Engineer: How does a nanobody grip a site where hydrophobic side chains lie among charged ones, across helices and an exposed strand? The target is an antibiotic biosynthesis monooxygenase from Actinomycetes.

Target sequence: MNESSAYVQVATIVAKTGDEDAVGRLLSECVAPSRAEAGVLRYDLARSARDPRRFVVYEVYRDRAARDAHRDSEHVQRLIVGDVLKRAETVEIAPFVPVSELV

Starting nanobody: QVQLVESGGRLVQTGGSLRLSCAASGDVLSNQVTGWFRQAPGKEREFVAAIMWGHGMKYYADSVAGRFTISRDNAKNTVALQMNSLKPEDTAIYYCAAFISGSDGSIRLYWGQGTQVTVSS

Computed backbone of the complex, before any changes:
């Protein structure tokens, strides 16, 4: 663990049937600007190998304040709040604590 | 069980005003992203307005900017949408959406059941 205050969360998004590709593109577009935020240590997107509607984002922030700043960012406002959410069947964000060292 | 409930939708004339309200069963809206979406007959659901986490930044779809105002009332744990200068194109079912914490510590997206707004010519 590089910092004892690191904030880890996993977002799981299940797209509505027919919106899978749009959600995938919007989530992909959000990756680079999120990684450019100073307080974002990791921001990794994956799609389920068995359910093409299901996506996960593994997110590691320097601290809770960095996570909160990410949620207020222009790219989250535009891509997630303004578009992904209306195409999602479900969205869940679950907090985690690091167990192994962050790489 | 947490529920989002919209209220305030009704029939109004072109040029009129309405105020919609979104309430949650519990004190959860004050620190969450909360937004309004709408769906007109035969159209896809579209974003209308949101009030963001933290600093309470607000943003709006271009189609409603300058006419609609989103606000948060932390004392009442509600989020409102003031709709002015209404047009027939604003006719839709309006939905509140918010991220709400469950007992397991996870935050999930919830939608209300919707409130009908009809703007007559």
């Amino acid at each position: 663990m590089n910092e004892s205050s690191a904030y880890v969360q996993v977002a799981t998004i299940v797209a509505k049937t027919g919106d899978e590709d749009a959600v995938g593109r919007l989530l992909s577009e959000c990756v680079a600007p999120s990684r450019a935020e100073a307080g974002v240590l990791r921001y990794d997107l994956a799609r389920s190998a068995r359910d093409p509607r299901r996506f996960v984002v593994y997110e590691v922030y320097r601290d809770r304040a960095a996570r909160d700043a990410h949620r207020d960012s222009e790219h989250v406002q535009r891509l997630i709040v303004g578009d992904v959410l209306k195409r999602a069947e479900t969205v869940e964000i679950a907090p985690f604590v690091p167990v192994s060292e962050l790489v | 069980q947490v529920q989002l409930v919209e209220s305030g939708g009704r029939l109004v004339q072109t040029g009129g005003s309405l105020r919609l309200s979104c309430a949650a069963s519990g004190d959860v809206l004050s620190n969450q992203v909360t937004g309004w979406f709408r769906q007109a007959p035969g159209k896809e659901r579209e974003f209308v307005a949101a009030i963001m986490w933290g600093h309470g930044m607000k943003y709006y779809a271009d189609s409603v900017a300058g006419r609609f105002t989103i606000s948060r009332d932390n004392a009442k744990n509600t989020v409102a949408l003031q709709m002015n200068s209404l047009k027939p194109e604003d006719t839709a079912i309006y939905y509140c959406a918010a991220f709400i914490s469950g007992s397991d510590g996870s935050i999930r997206l919830y939608w209300g059941q919707g409130t009908q707004v009809t703007v007559s010519s």

Analyst: All structures and binding effects here are predicted rather than measured, and numbering runs sequentially along each chain. The binder's CDR3 pairs with the strand, I107 and L109 making backbone hydrogen bonds to target I93 and V91. CDR1, CDR2 and several framework residues meet the helices.

Engineer: What does G102D do in CDR3?

Analyst: The candidate ranks about the same, so the starting design remains the parent sequence, the best so far on which mutations are made. Neither glycine nor aspartate keeps a contact with the target.

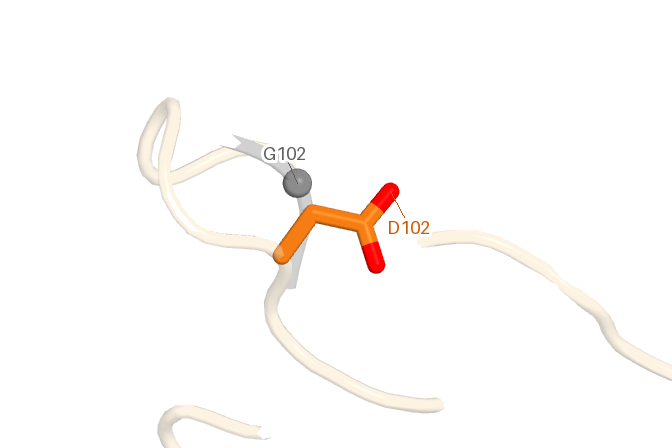
G102D has no target residue near enough to draw; close-ups show the old side chain in gray, the new in orange and target residues in blue. Only one of the repeated predictions is pictured each time, with dashes for its possible hydrogen bonds; the text goes by what most predictions agree on, which may be fewer bonds.

Engineer: And Y59E in CDR2 with R108T in CDR3?

Analyst: The modelled interface deteriorates. Binder position 59 trades packing against target Q77 for a salt bridge with K86, while T108 only grazes target V91 and E92, losing arginine's salt bridge to E92. Binder F37 gains target L85, but binder W111 loses K86. The new ion pair apparently fails to cover the losses, though neither mutation is isolated.

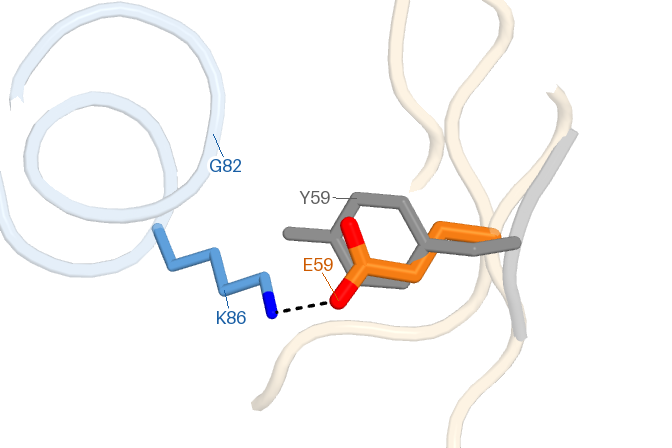
Y59E with target G82 and K86, the old binder overlaid on the new pose.

Engineer: How about M57N in CDR2?

Analyst: It ranks better and becomes the parent sequence. Methionine only brushes target D72 and Q77, and asparagine brushes D72 alone. Nearby, binder Y59 gains a hydrogen bond to the D72 backbone, so the smaller, polar residue may help by letting its neighbor settle.

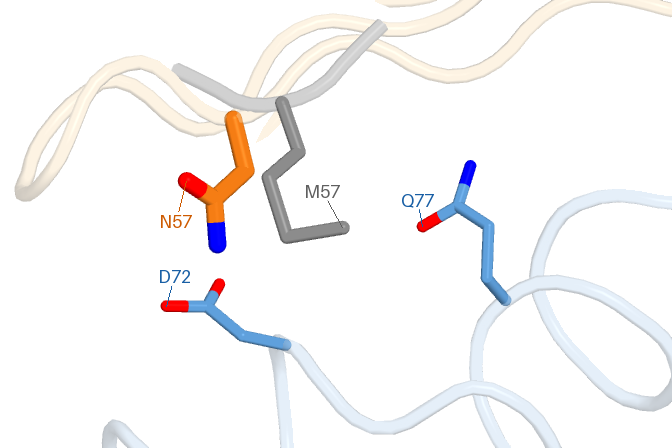
M57N beside target D72 and Q77.

Engineer: What about M52R in CDR2 with S106F in CDR3?

Analyst: The prediction is essentially level, and neither is kept. Binder M52 rests against target R71 and D72; arginine forms a salt bridge with D72 and bonds to the R71 backbone, but approaches R71's positive charge. F106 replaces serine's hydrogen bond to target E92 with packing across E92 and A94. Binder H55 gains contact with D72 as Y59 loses its bond there. Gains and costs plausibly cancel.

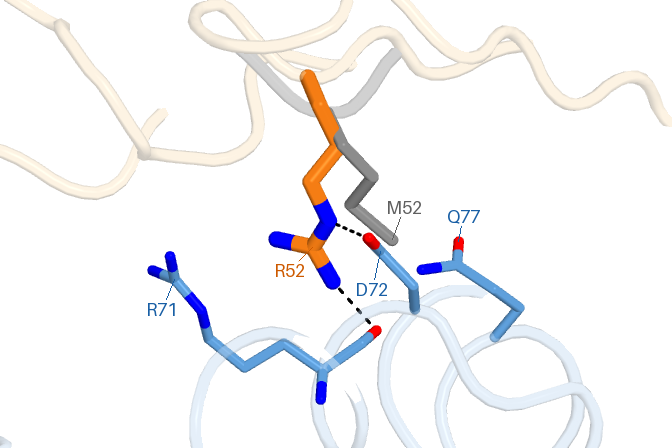
M52R among target R71, D72 and Q77.

Engineer: What happens with R108L alone?

Analyst: It is a poorer predicted binder. Leucine still lies against target E92 but cannot form the salt bridge. This isolated change suggests that arginine's charge matters beyond its packing.

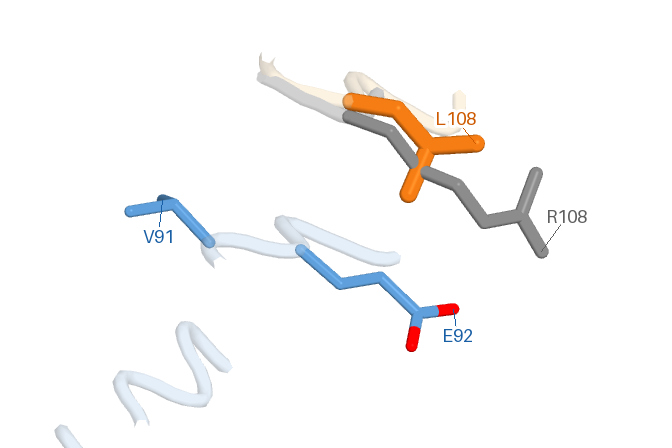
R108L next to target V91 and E92.

Engineer: And if Y59N accompanies R108L?

Analyst: That candidate comes out behind in the prediction. The salt bridge to target E92 disappears again, and N59 keeps tyrosine's contact with target Q77 but drops its bond to the D72 backbone. R108L could account for the decline by itself.

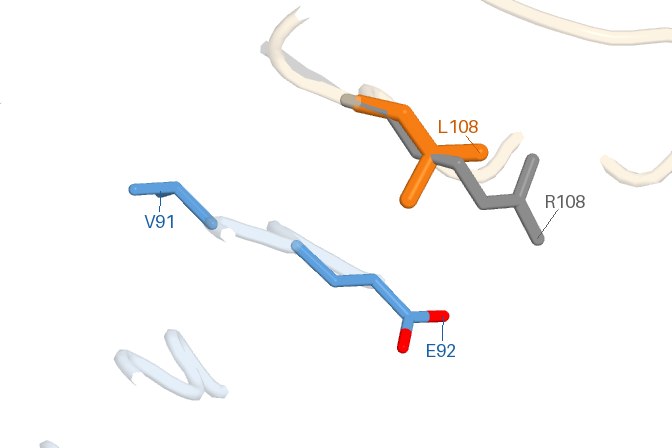
R108L in the paired candidate, with target V91 and E92.

Engineer: How do H55K and N57R fare in CDR2?

Analyst: The ranking hardly moves, so the parent sequence stands. Lysine, like histidine, only skims target D72. R57 turns a glancing contact into a hydrogen bond with the D72 backbone, while binder S106 loses its hold on target E92. Neither added charge makes a salt bridge.

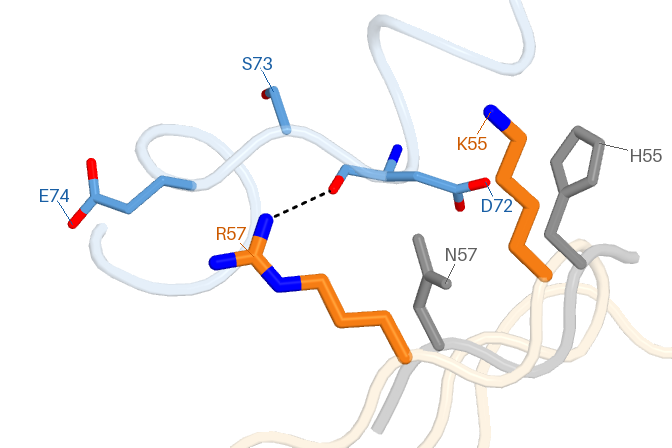
N57R and H55K near target D72, S73 and E74.

Engineer: What of M52E with R108F?

Analyst: The pair ranks worse. Binder position 52 shifts from target R71 and D72 to D72 and Q77, putting negative charges side by side. F108 touches target E92 without a salt bridge, and binder Y59 loses its bond to D72. New contacts from binder T34 to target V81, and from W53 to target R71 and D72, seem insufficient to compensate.

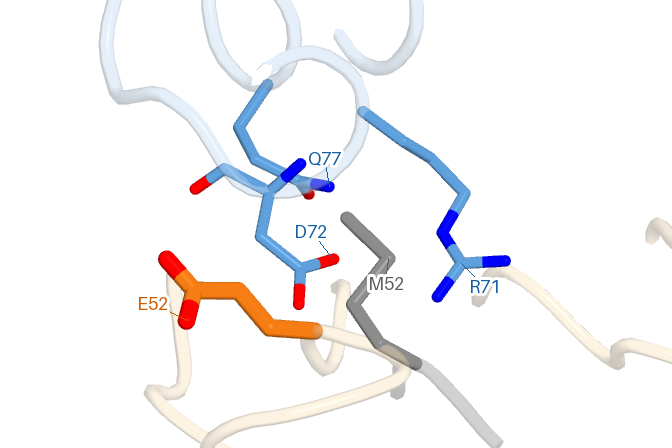
M52E with target R71, D72 and Q77.

Engineer: And N31I in CDR1 with S106V?

Analyst: The modelled interface improves, and both enter the parent sequence. Binder position 31 has no lasting contact either way. V106 gives up serine's contacts with target E92 to sit against A94, and binder F37 picks up target L85. Valine favors extended backbones and suits a small nonpolar neighbor, which may help, but the credit cannot be divided between the mutations.

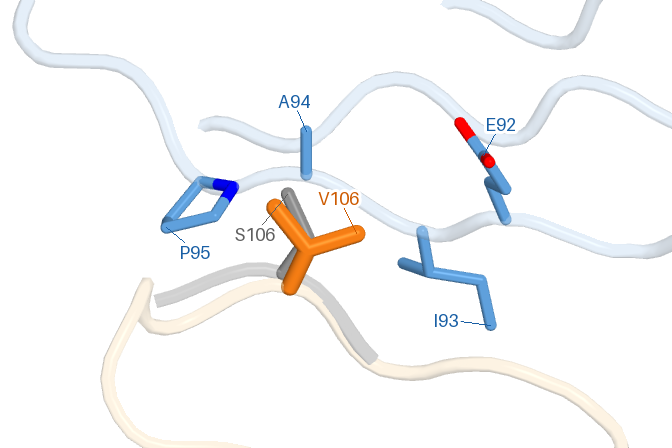
S106V along target E92, I93, A94 and P95.

Engineer: What does removing a side chain with Y59G do?

Analyst: It leaves the ranking about where it is, and tyrosine stays. In this parent sequence, Y59 only brushes target Q77 and R78, and glycine still grazes Q77, so there seems little to lose.

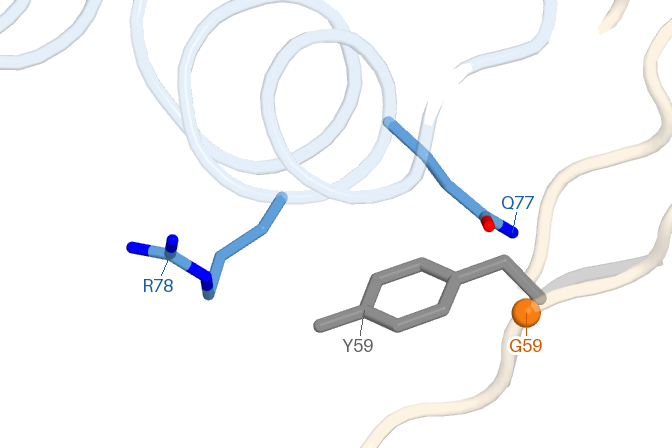
Y59G near target Q77 and R78.

Engineer: And Y59Q?

Analyst: That also comes out even and is set aside. Glutamine replaces tyrosine's light touch with packing against target Q77 and a hydrogen bond to its backbone. An exposed bond may gain little over the bonds to water it displaces.

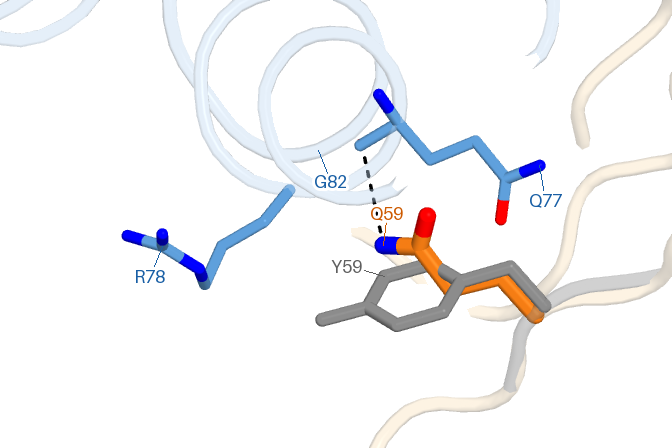
Y59Q with target Q77, R78 and G82.

Engineer: How does H55R compare?

Analyst: It ranks alongside the parent sequence, which is retained. Histidine and arginine both scarcely reach target D72. As with lysine, the charge seems too peripheral to matter.

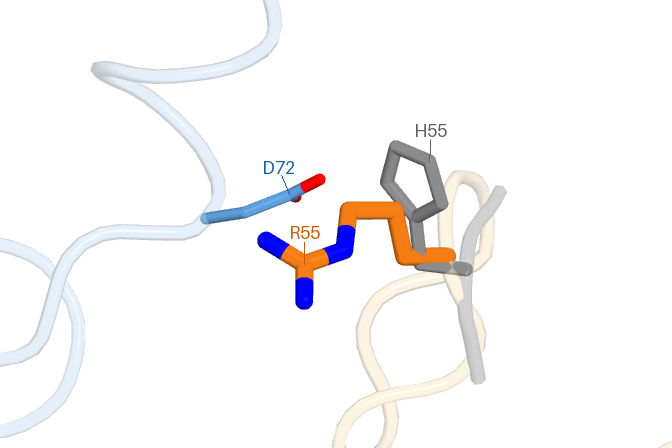
H55R near target D72.

Engineer: What about I107K in CDR3?

Analyst: This candidate is a poorer predicted binder. The backbone bond to target I93 survives, but isoleucine's packing against it goes. Binder V33 loses target R71 and V81, and F37 loses target L85, although binder F99 and V106 gain I93 and E92, respectively. The position appears to need a hydrophobic side chain as well as backbone pairing.

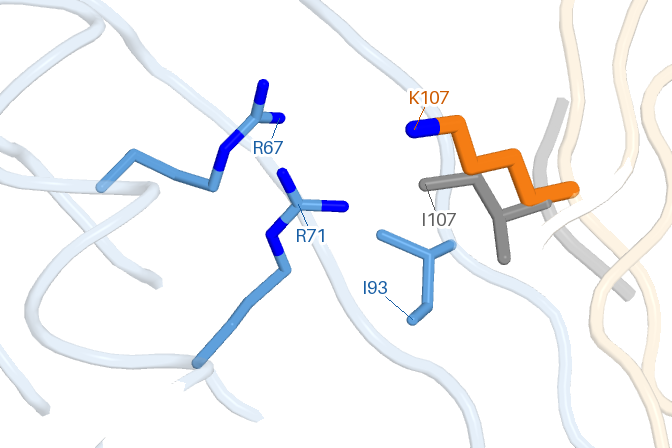
I107K among target R67, R71 and I93.

Engineer: And F99L, also in CDR3?

Analyst: It comes out ahead in the prediction and joins the parent sequence. Leucine meets target L85 and V91 just as phenylalanine does, while binder F37 loses L85. The contacts do not explain the gain, though a smaller aliphatic group might fit this patch more comfortably.

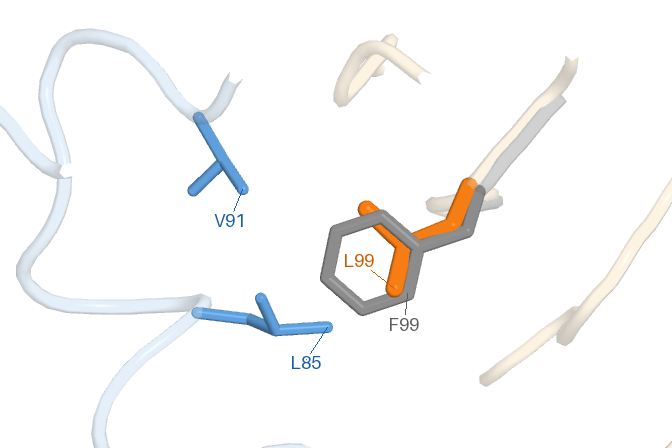
F99L against target L85 and V91.

Engineer: What do L29Q in CDR1 and K58T in CDR2 change?

Analyst: The prediction is much the same, and neither is carried forward. Neither position engages the target consistently, before or after.

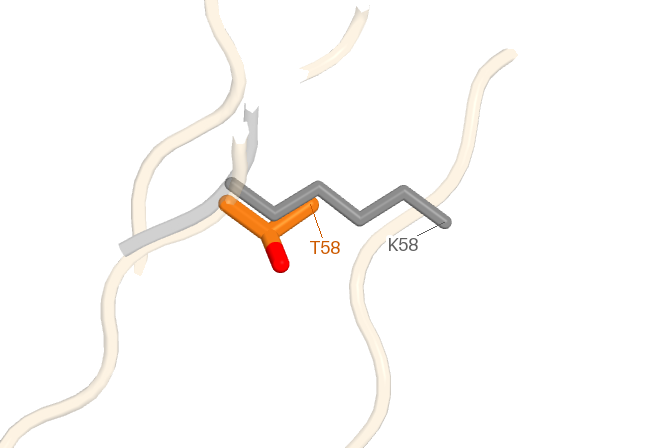
K58T, with no target residue close enough to show.

Engineer: How does M52H fare?

Analyst: It ranks level, so methionine stays. Histidine keeps the packing against target D72 and Q77, adding hydrogen bonds to both and to the R71 backbone, while binder H55 also settles against D72. The cost of stripping water from these polar groups may offset the new bonds.

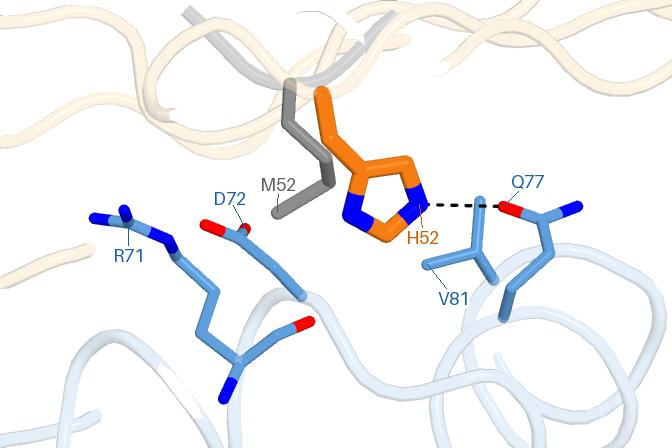
M52H with target R71, D72, Q77 and V81.

Engineer: Which design is best overall?

Analyst: The one carrying N31I, M57N, F99L and S106V. It ranks far better than the start, and its interface is predicted with confidence.

Final sequence: QVQLVESGGRLVQTGGSLRLSCAASGDVLSIQVTGWFRQAPGKEREFVAAIMWGHGNKYYADSVAGRFTISRDNAKNTVALQMNSLKPEDTAIYYCAALISGSDGVIRLYWGQGTQVTVSS

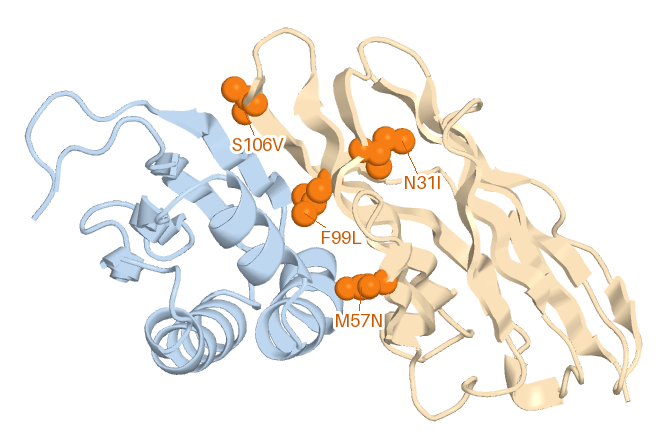
The final complex, with the target pale blue, the binder pale orange and the side chains that differ from the start as orange spheres.

Engineer: So what does this target want from a binder?

Analyst: The predictions favor a largely aliphatic CDR3 paired with the target's strand. Binder I107 and L109 supply backbone bonds, I107 also covers target I93, and L99 and L109 cover target L85 and V91, with leucine preferred to phenylalanine at 99. Binder V106 fits against target A94, though its benefit is seen only together with N31I. Amid these nonpolar residues, position 108 favors arginine, salt-bridged to target E92.

On the helices, binder Q32 hydrogen-bonds to target R67 and R71, V33 meets target V81, F47 meets target G82, and F37 and W111 lie against target K86. No candidate mutates those binder positions, so their preferences are unknown. CDR2, facing target D72 and Q77, is more tolerant: asparagine is favored over methionine at 57, but extra polar bonds from 52, 57 or 59 bring no clear predicted gain.

The predictions argue against removing the charge at binder 108 or putting lysine at 107. An acid at 52, beside target D72, also looks unwise, although it appears only alongside the loss of R108.